Student: A glutamate on one helix of the target, a bacterial DUF4298 domain-containing protein, is ringed by side chains from two loops of a nanobody binder.

The target sequence is: MALLEKVRRLERYVQLTDGQVDDVLESTLDKMLERERQRLLRQQARLEAQIADFEARYGWNSEEFYHRFERGELGDDTDFVEWSATIEMLRDLQRTIDLLGGESTE

The starting binder is: EVQLVESGGGLVQAGGSLRLFCAASGFTVSSYYMAWLRQAPGKRREWVALIYISGITNYAKSVKDRFTISRDNAKNTVSLQMNSLKPEDTAIYFCAKLKYVTSDEIDSWGQGTQVTVSS

Folding the sequences together gives this model.
């Protein structure tokens, strides 16, 4: 059974009980969500370290780099393509963390 | 309501030190990129220091090795230790909350605190 189908079955079950599931099930779900949140936070830290390494090598913060790169002022060096992609991956990851119910921008 | 209040500014002689504080309310400082920016008279606002969500820090070249950004998650504050101050560090210093590692979308910033460095 595919993971998404299992989740959808659990959703329907919870809806049928009007959200009144037993404490063990609720606690298990909380632990699963927290474990996944922590996994994503570790991935975020790795992307941040990658960005920080680029910043140290070039002496630019990422705002300065990204602004100049998008204007075409820096060319297509492999480092700059990778740096730009890492910034965008970090933004996408942060949106995923927000959807999972982690700390948000509110 | 999100609020950021800067403090700790003042007048100091060149070579001296100051520590700035940013008290945050309405959000958790460890969940966002937090930054110090500054604006000198007649100049554009510029980045000074950034602390990432993971705790990694980054500094403008002009302040590297003299300034240190840190955060206190228990007090929900961010601070900027400024050592070996120079007259060119004279500016209004702002604490900022950022959504992304680039500052295109600064969510909030405070009113600022004046730092004046005399020669």
């Amino acid at each position: 059974m595919a993971l998404l189908e299992k989740v959808r079955r659990l959703e329907r079950y919870v809806q049928l009980t009007d959200g009144q599931v037993d404490d063990v099930l609720e606690s298990t779900l909380d632990k699963m969500l927290e474990r996944e949140r922590q996994r994503l936070l570790r991935q975020q830290a790795r992307l941040e370290a990658q960005i920080a390494d680029f910043e140290a090598r070039y002496g630019w913060n990422s705002e300065e780099f990204y602004h100049r790169f998008e204007r075409g002022e820096l060319g297509d060096d492999t480092d700059f393509v990778e740096w730009s992609a890492t910034i965008e991956m970090l933004r996408d990851l942060q949106r995923t963390i927000d959807l999972l119910g982690g700390e948000s921008t509110e | 309501e999100v609020q950021l209040v800067e403090s700790g500014g003042g007048l100091v002689q060149a070579g001296g030190s100051l520590r700035l504080f940013c008290a945050a309310s309405g959000f958790t400082v460890s969940s966002y990129y937090m930054a110090w920016l500054r604006q000198a008279p007649g100049k554009r606002r510029e980045w000074v220091a950034l602390i990432y969500i993971s705790g990694i820090t980054n500094y403008a070249k002009s302040v590297k090795d003299r300034f240190t950004i840190s955060r206190d998650n228990a007090k929900n504050t961010v601070s900027l230790q400024m050592n070996s101050l120079k007259p060119e560090d004279t500016a209004i210093y702002f604490c900022a909350k950022l959504k992304y590692v680039t500052s295109d979308e600064i969510d909030s910033w405070g009113q600022g605190t004046q730092v004046t460095v005399s020669s």

How do they meet?

Tutor: That is target Glu48, numbering each chain sequentially rather than by an antibody scheme. The binder's CDR1 and CDR2 loops gather around it, while CDR3 lies against target Glu63, Tyr66, Ile87 and Arg91. Every structure and binding effect here is computed, and none is measured. Each design is built on the best so far, the incumbent, and compared with it.

Student: How does binding shift, if at all, with Tyr100→Leu in the binder?

Tutor: It is predicted to shift downward. In CDR3, Tyr100 rests against target Arg91. The variant has no reliable modelled placement, but leucine may miss the broad contact a ring offers arginine.

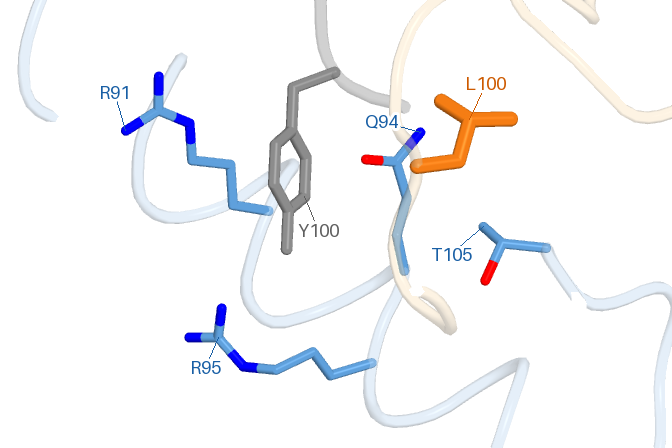
Tyr100→Leu is overlaid on the earlier pose, with the old side chain gray, the new one orange, and target residues including Arg91 and Gln94 blue. Here and below, any dashes link polar atoms that lie close in one sampled model; the text follows the consensus of the predictions, so the two can differ.

Student: Is Tyr33→Met/Thr102→Glu going to bind worse?

Tutor: Yes, far worse, by prediction. Tyr33 in CDR1 hydrogen-bonds to target Glu48 and Gln94, and Thr102 in CDR3 nestles against target Ser62, Glu63, Tyr66 and Ile87. Losing those bonds or bringing an acid near Glu63 could each hurt, though no dependable structure emerges.

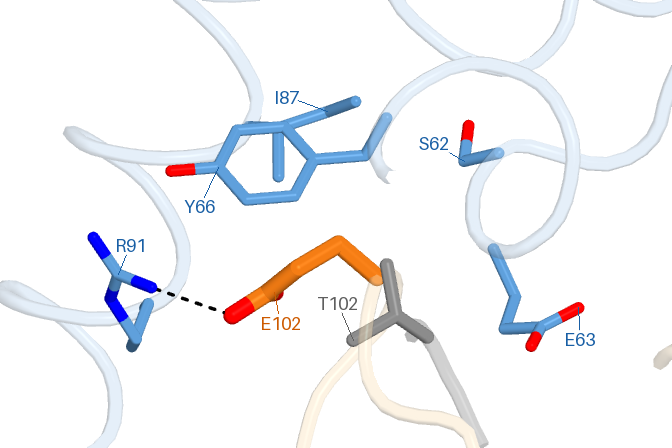
Thr102→Glu is shown with target Glu63, Tyr66 and Ile87.

Student: Suppose someone swaps in Ser54→Asp/Tyr100→Trp. Is that an upgrade?

Tutor: No, a large predicted downgrade. Ser54 in CDR2 touches target Ala45 and makes side-chain and backbone hydrogen bonds with Glu48. Aspartate might repel that glutamate, or tryptophan crowd Arg91; the new arrangement is uncertain.

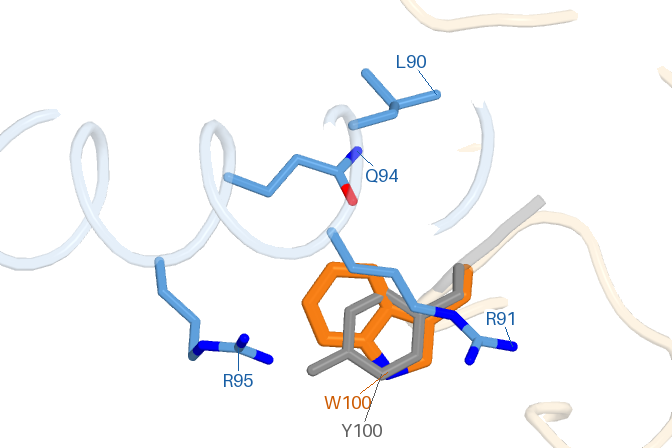
Tyr100→Trp is overlaid on the earlier pose near target Arg91 and Gln94.

Student: Should Ile53→Arg bind worse than the incumbent?

Tutor: Yes, it is expected to bind worse. Ile53 in CDR2 leans on target Gln44. A long, charged side chain may fit poorly there, but its contacts cannot be assigned.

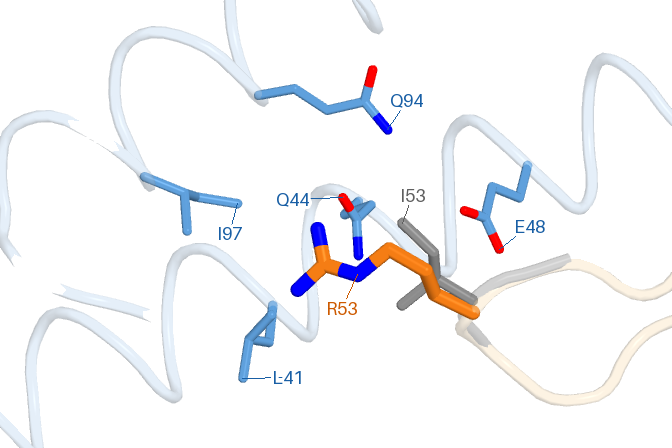
Ile53→Arg is overlaid on the earlier pose near target Gln44 and Glu48.

Student: If Leu98→Lys goes in, is the complex more or less stable?

Tutor: Much more stable, as modelled, and this becomes the incumbent. Leu98 in CDR3 has no lasting target contact, whereas lysine forms a salt bridge with target Glu63, the likely source of the gain. Binder Thr102 also picks up a backbone hydrogen bond to target Arg91.

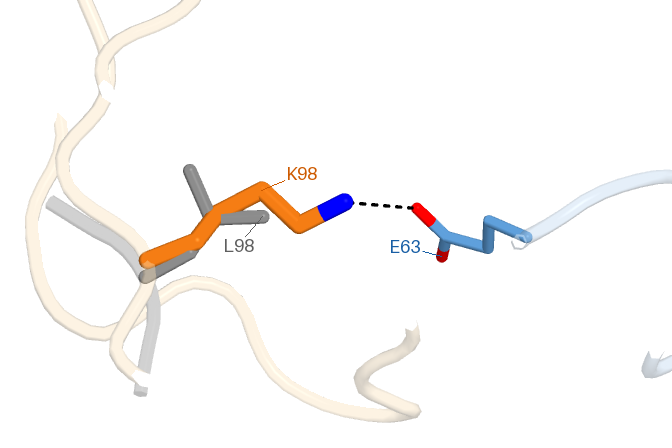
Leu98→Lys is shown with target Glu63.

Student: Is weaker binding expected from Ile53→Tyr/Lys99→Asn?

Tutor: Yes, far weaker binding is predicted. The design replaces the isoleucine against target Gln44 and removes the charge with which CDR3's Lys99 pairs with target Asp98. With two mutations and no trustworthy structure, the blame cannot be divided.

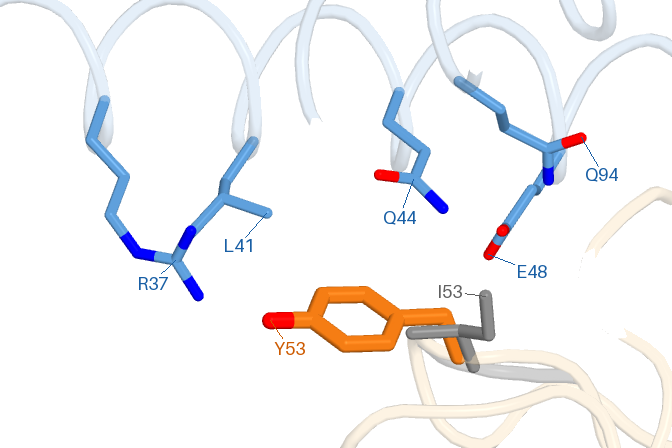
Ile53→Tyr is shown with target Leu41, Gln44 and Glu48.

Student: Which way, if any, does Ile53→Pro shift binding?

Tutor: Downward, in the prediction. Proline touches target Glu48 instead of Gln44, and binder Val101 gains contact with target Ile87. Perhaps these fail to repay the lost packing, or proline constrains the loop awkwardly.

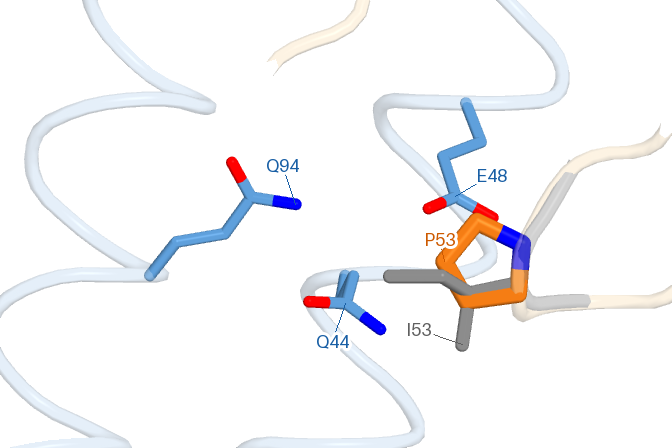
Ile53→Pro appears beside target Gln44 and Glu48.

Student: Is Ser54→Asn going to bind worse?

Tutor: Yes, it is computed to bind far worse. Asparagine can hydrogen-bond too, so I suspect it is too large for serine's place against target Ala45 and Glu48, although its position is unresolved.

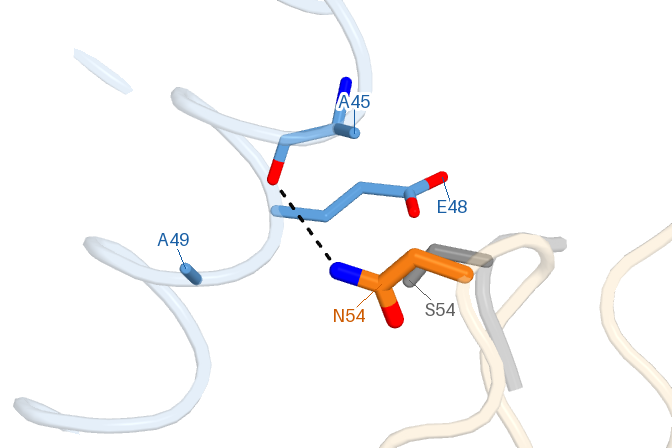
Ser54→Asn appears beside target Ala45, Glu48 and Ala49.

Student: Would swapping in Thr102→Val be an upgrade?

Tutor: Yes, a predicted upgrade, and it is carried forward. Valine keeps the packing against target Ser62, Glu63, Tyr66 and Ile87 and the backbone bond to Arg91, losing the side-chain hydrogen bond. A methyl replaces a hydroxyl at nearly the same size, suggesting this niche prefers a nonpolar occupant.

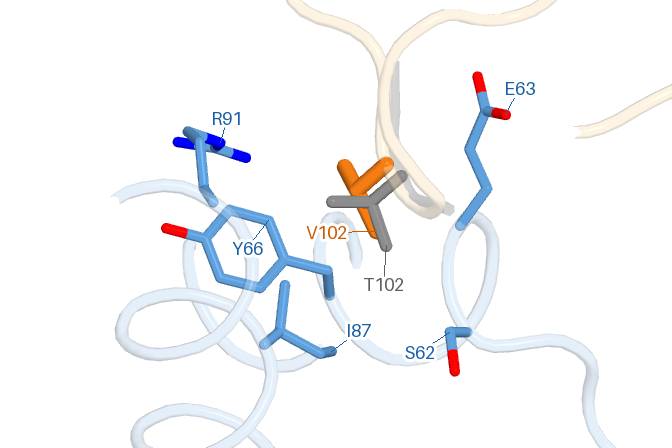
Thr102→Val is shown with target Tyr66, Ile87 and Arg91.

Student: Should Ser54→Lys/Val102→Leu bind worse than this incumbent?

Tutor: Yes, far worse binding is expected. Both side chains grow, one beside target Glu48 and the other beside Tyr66 and Ile87. Crowding at either is plausible, but there is no firm model to check.

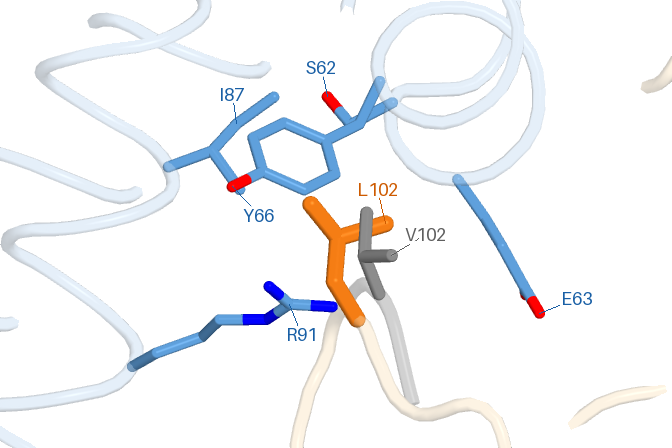
Val102→Leu is shown with target Glu63, Tyr66 and Ile87.

Student: With Tyr52→Ser, is the complex more or less stable?

Tutor: Much less stable, by prediction. Tyr52 in CDR2 covers target Glu48, Ile51 and Ala52 and hydrogen-bonds to Glu55. The variant's placement is unclear, but serine is probably too short to span that surface.

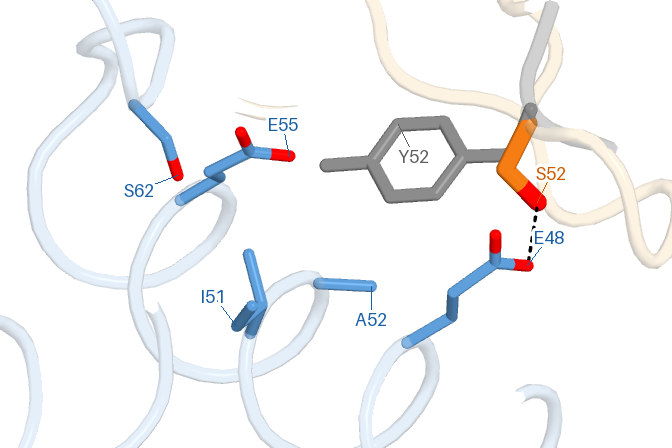
Tyr52→Ser appears with target Glu48, Ile51, Ala52 and Glu55.

Student: Would Tyr100→Met be expected to bind less well?

Tutor: Yes, weaker binding is predicted. Methionine touches target Arg91 and Gln94 just as tyrosine does, and binder Val101 adds contact with target Leu90, so the contacts alone do not explain the loss.

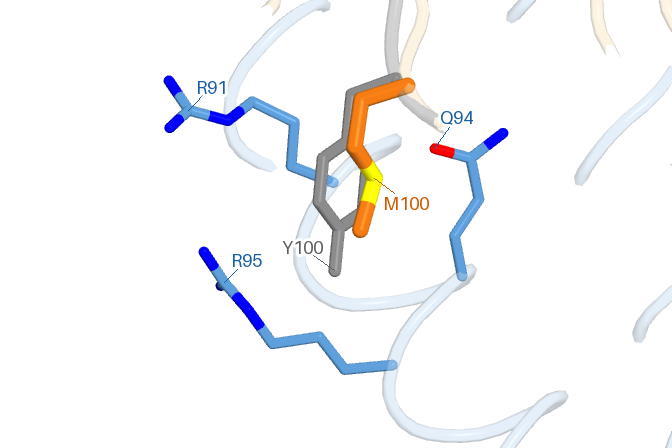
Tyr100→Met appears with target Arg91, Gln94 and Arg95.

Student: And how does binding shift with Tyr100→Asp?

Tutor: The computed shift is downward. Aspartate trades the ring's packing for a salt bridge with target Arg91. Binder Val101, Val102 and Asp104 gain contacts, but Lys99 loses its bridge to target Asp98. A new charge pair apparently need not repay what it displaces.

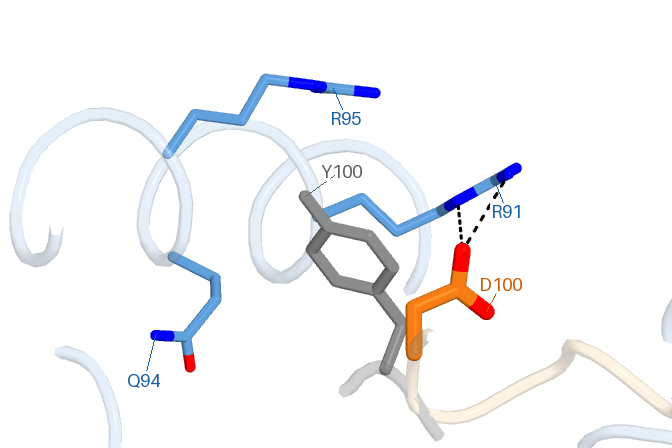
Tyr100→Asp is shown with target Arg91, Gln94 and Arg95.

Student: Is Asp104→Gln going to bind worse?

Tutor: No, about equally in the prediction, so the incumbent stays. Asp104 in CDR3 has no persistent contact, and glutamine only grazes target Glu63 and His67, probably too lightly to matter.

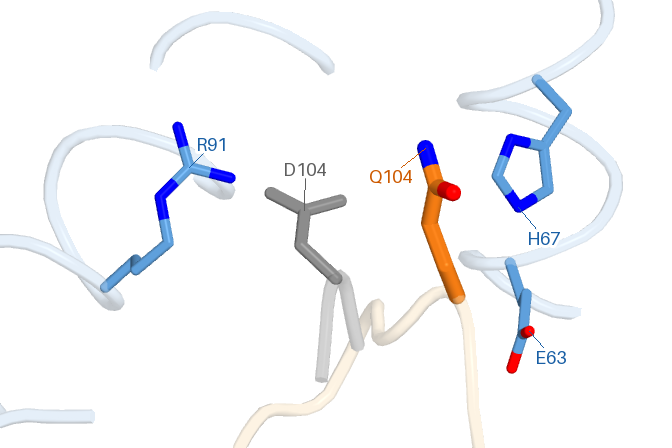
Asp104→Gln is shown with target Glu63 and His67.

Student: Suppose Lys99→Glu goes in. Is that an upgrade?

Tutor: No, a predicted downgrade. The salt bridge with target Asp98 gives way to neighbouring negative charges, which presumably repel.

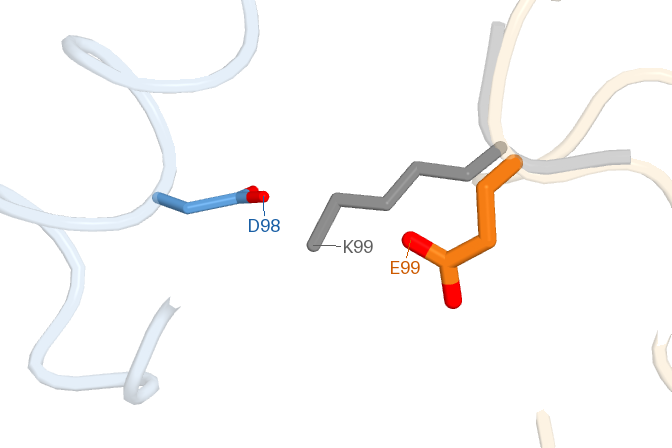
Lys99→Glu appears beside target Asp98.

Student: Should Ser54→Ala bind worse than the incumbent?

Tutor: Yes, it is expected to. Alanine retains the contact with target Ala45 and the backbone bond to Glu48, but the hydroxyl's bond disappears, and binder Ile53 leaves target Gln44. The penalty is milder than with asparagine, suggesting that both small size and the hydroxyl count.

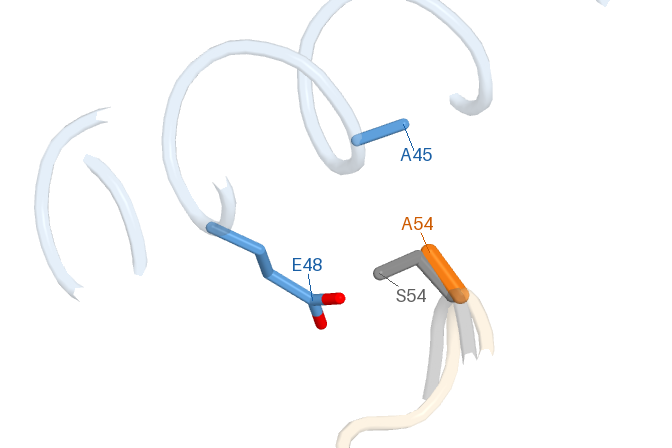
Ser54→Ala appears beside target Ala45 and Glu48.

Student: Does Ile53→Arg/Ser54→His make the complex more or less stable?

Tutor: Far less stable, as computed, with no credible bound arrangement. Bulkier residues replace those meeting target Gln44, Ala45 and Glu48. Arginine alone is unfavorable in the starting binder, and histidine may add crowding.

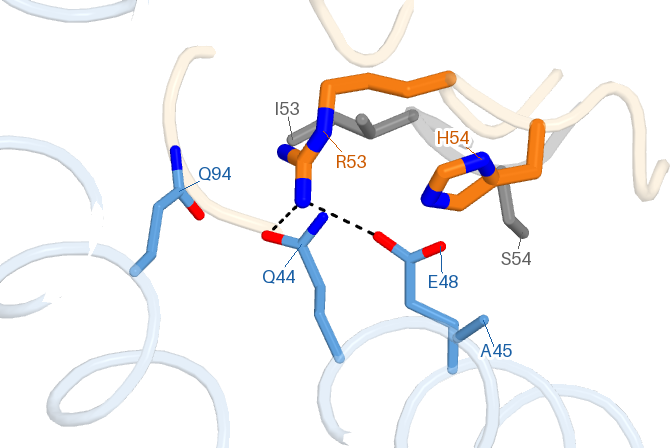
Ile53→Arg/Ser54→His is shown with target Gln44, Ala45 and Glu48.

Student: Is weaker binding expected from Tyr52→Phe/Asn58→Ser?

Tutor: No, better binding is predicted, and both mutations are kept. Phenylalanine preserves the packing on target Glu48, Ile51 and Ala52 without the hydrogen bond to Glu55. Also in CDR2, Ser58 keeps asparagine's hydrogen bond to Glu55 but not its packing, and binder Ile56 loses touch with target Ala52. These losses do not explain the gain, and neither mutation can be credited alone.

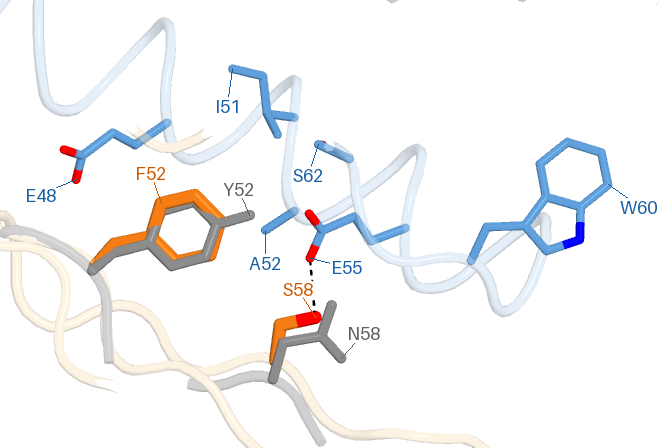
Tyr52→Phe/Asn58→Ser is shown with target Glu48, Ile51, Ala52 and Glu55.

Student: Which design is best overall?

Tutor: The one carrying Tyr52→Phe/Asn58→Ser/Leu98→Lys/Thr102→Val. It is predicted to bind far better than the start, with a confidently modelled interface.

Its sequence is: EVQLVESGGGLVQAGGSLRLFCAASGFTVSSYYMAWLRQAPGKRREWVALIFISGITSYAKSVKDRFTISRDNAKNTVSLQMNSLKPEDTAIYFCAKKKYVVSDEIDSWGQGTQVTVSS

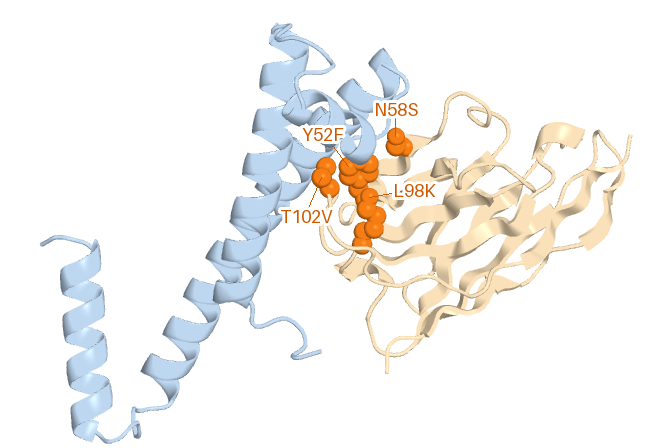
The final complex shows the target in pale blue and the binder in pale orange, with side chains that differ from the start as orange spheres.

Student: So what does this target want from a binder?

Tutor: Around target Glu48, the predictions favor an aromatic ring at binder position 52, isoleucine at 53 and a small, hydrogen-bonding serine at 54. Binder Tyr33 and Ser58 supply further hydrogen bonds, though neither is varied alone. In CDR3 they favor lysines at 98 and 99, facing target Glu63 and Asp98 respectively, tyrosine at 100 against target Arg91, and a compact, nonpolar valine at 102. They argue against enlarging binder residue 54, removing the ring at 52 or 100, putting arginine or proline at 53, or reversing the charge at 99.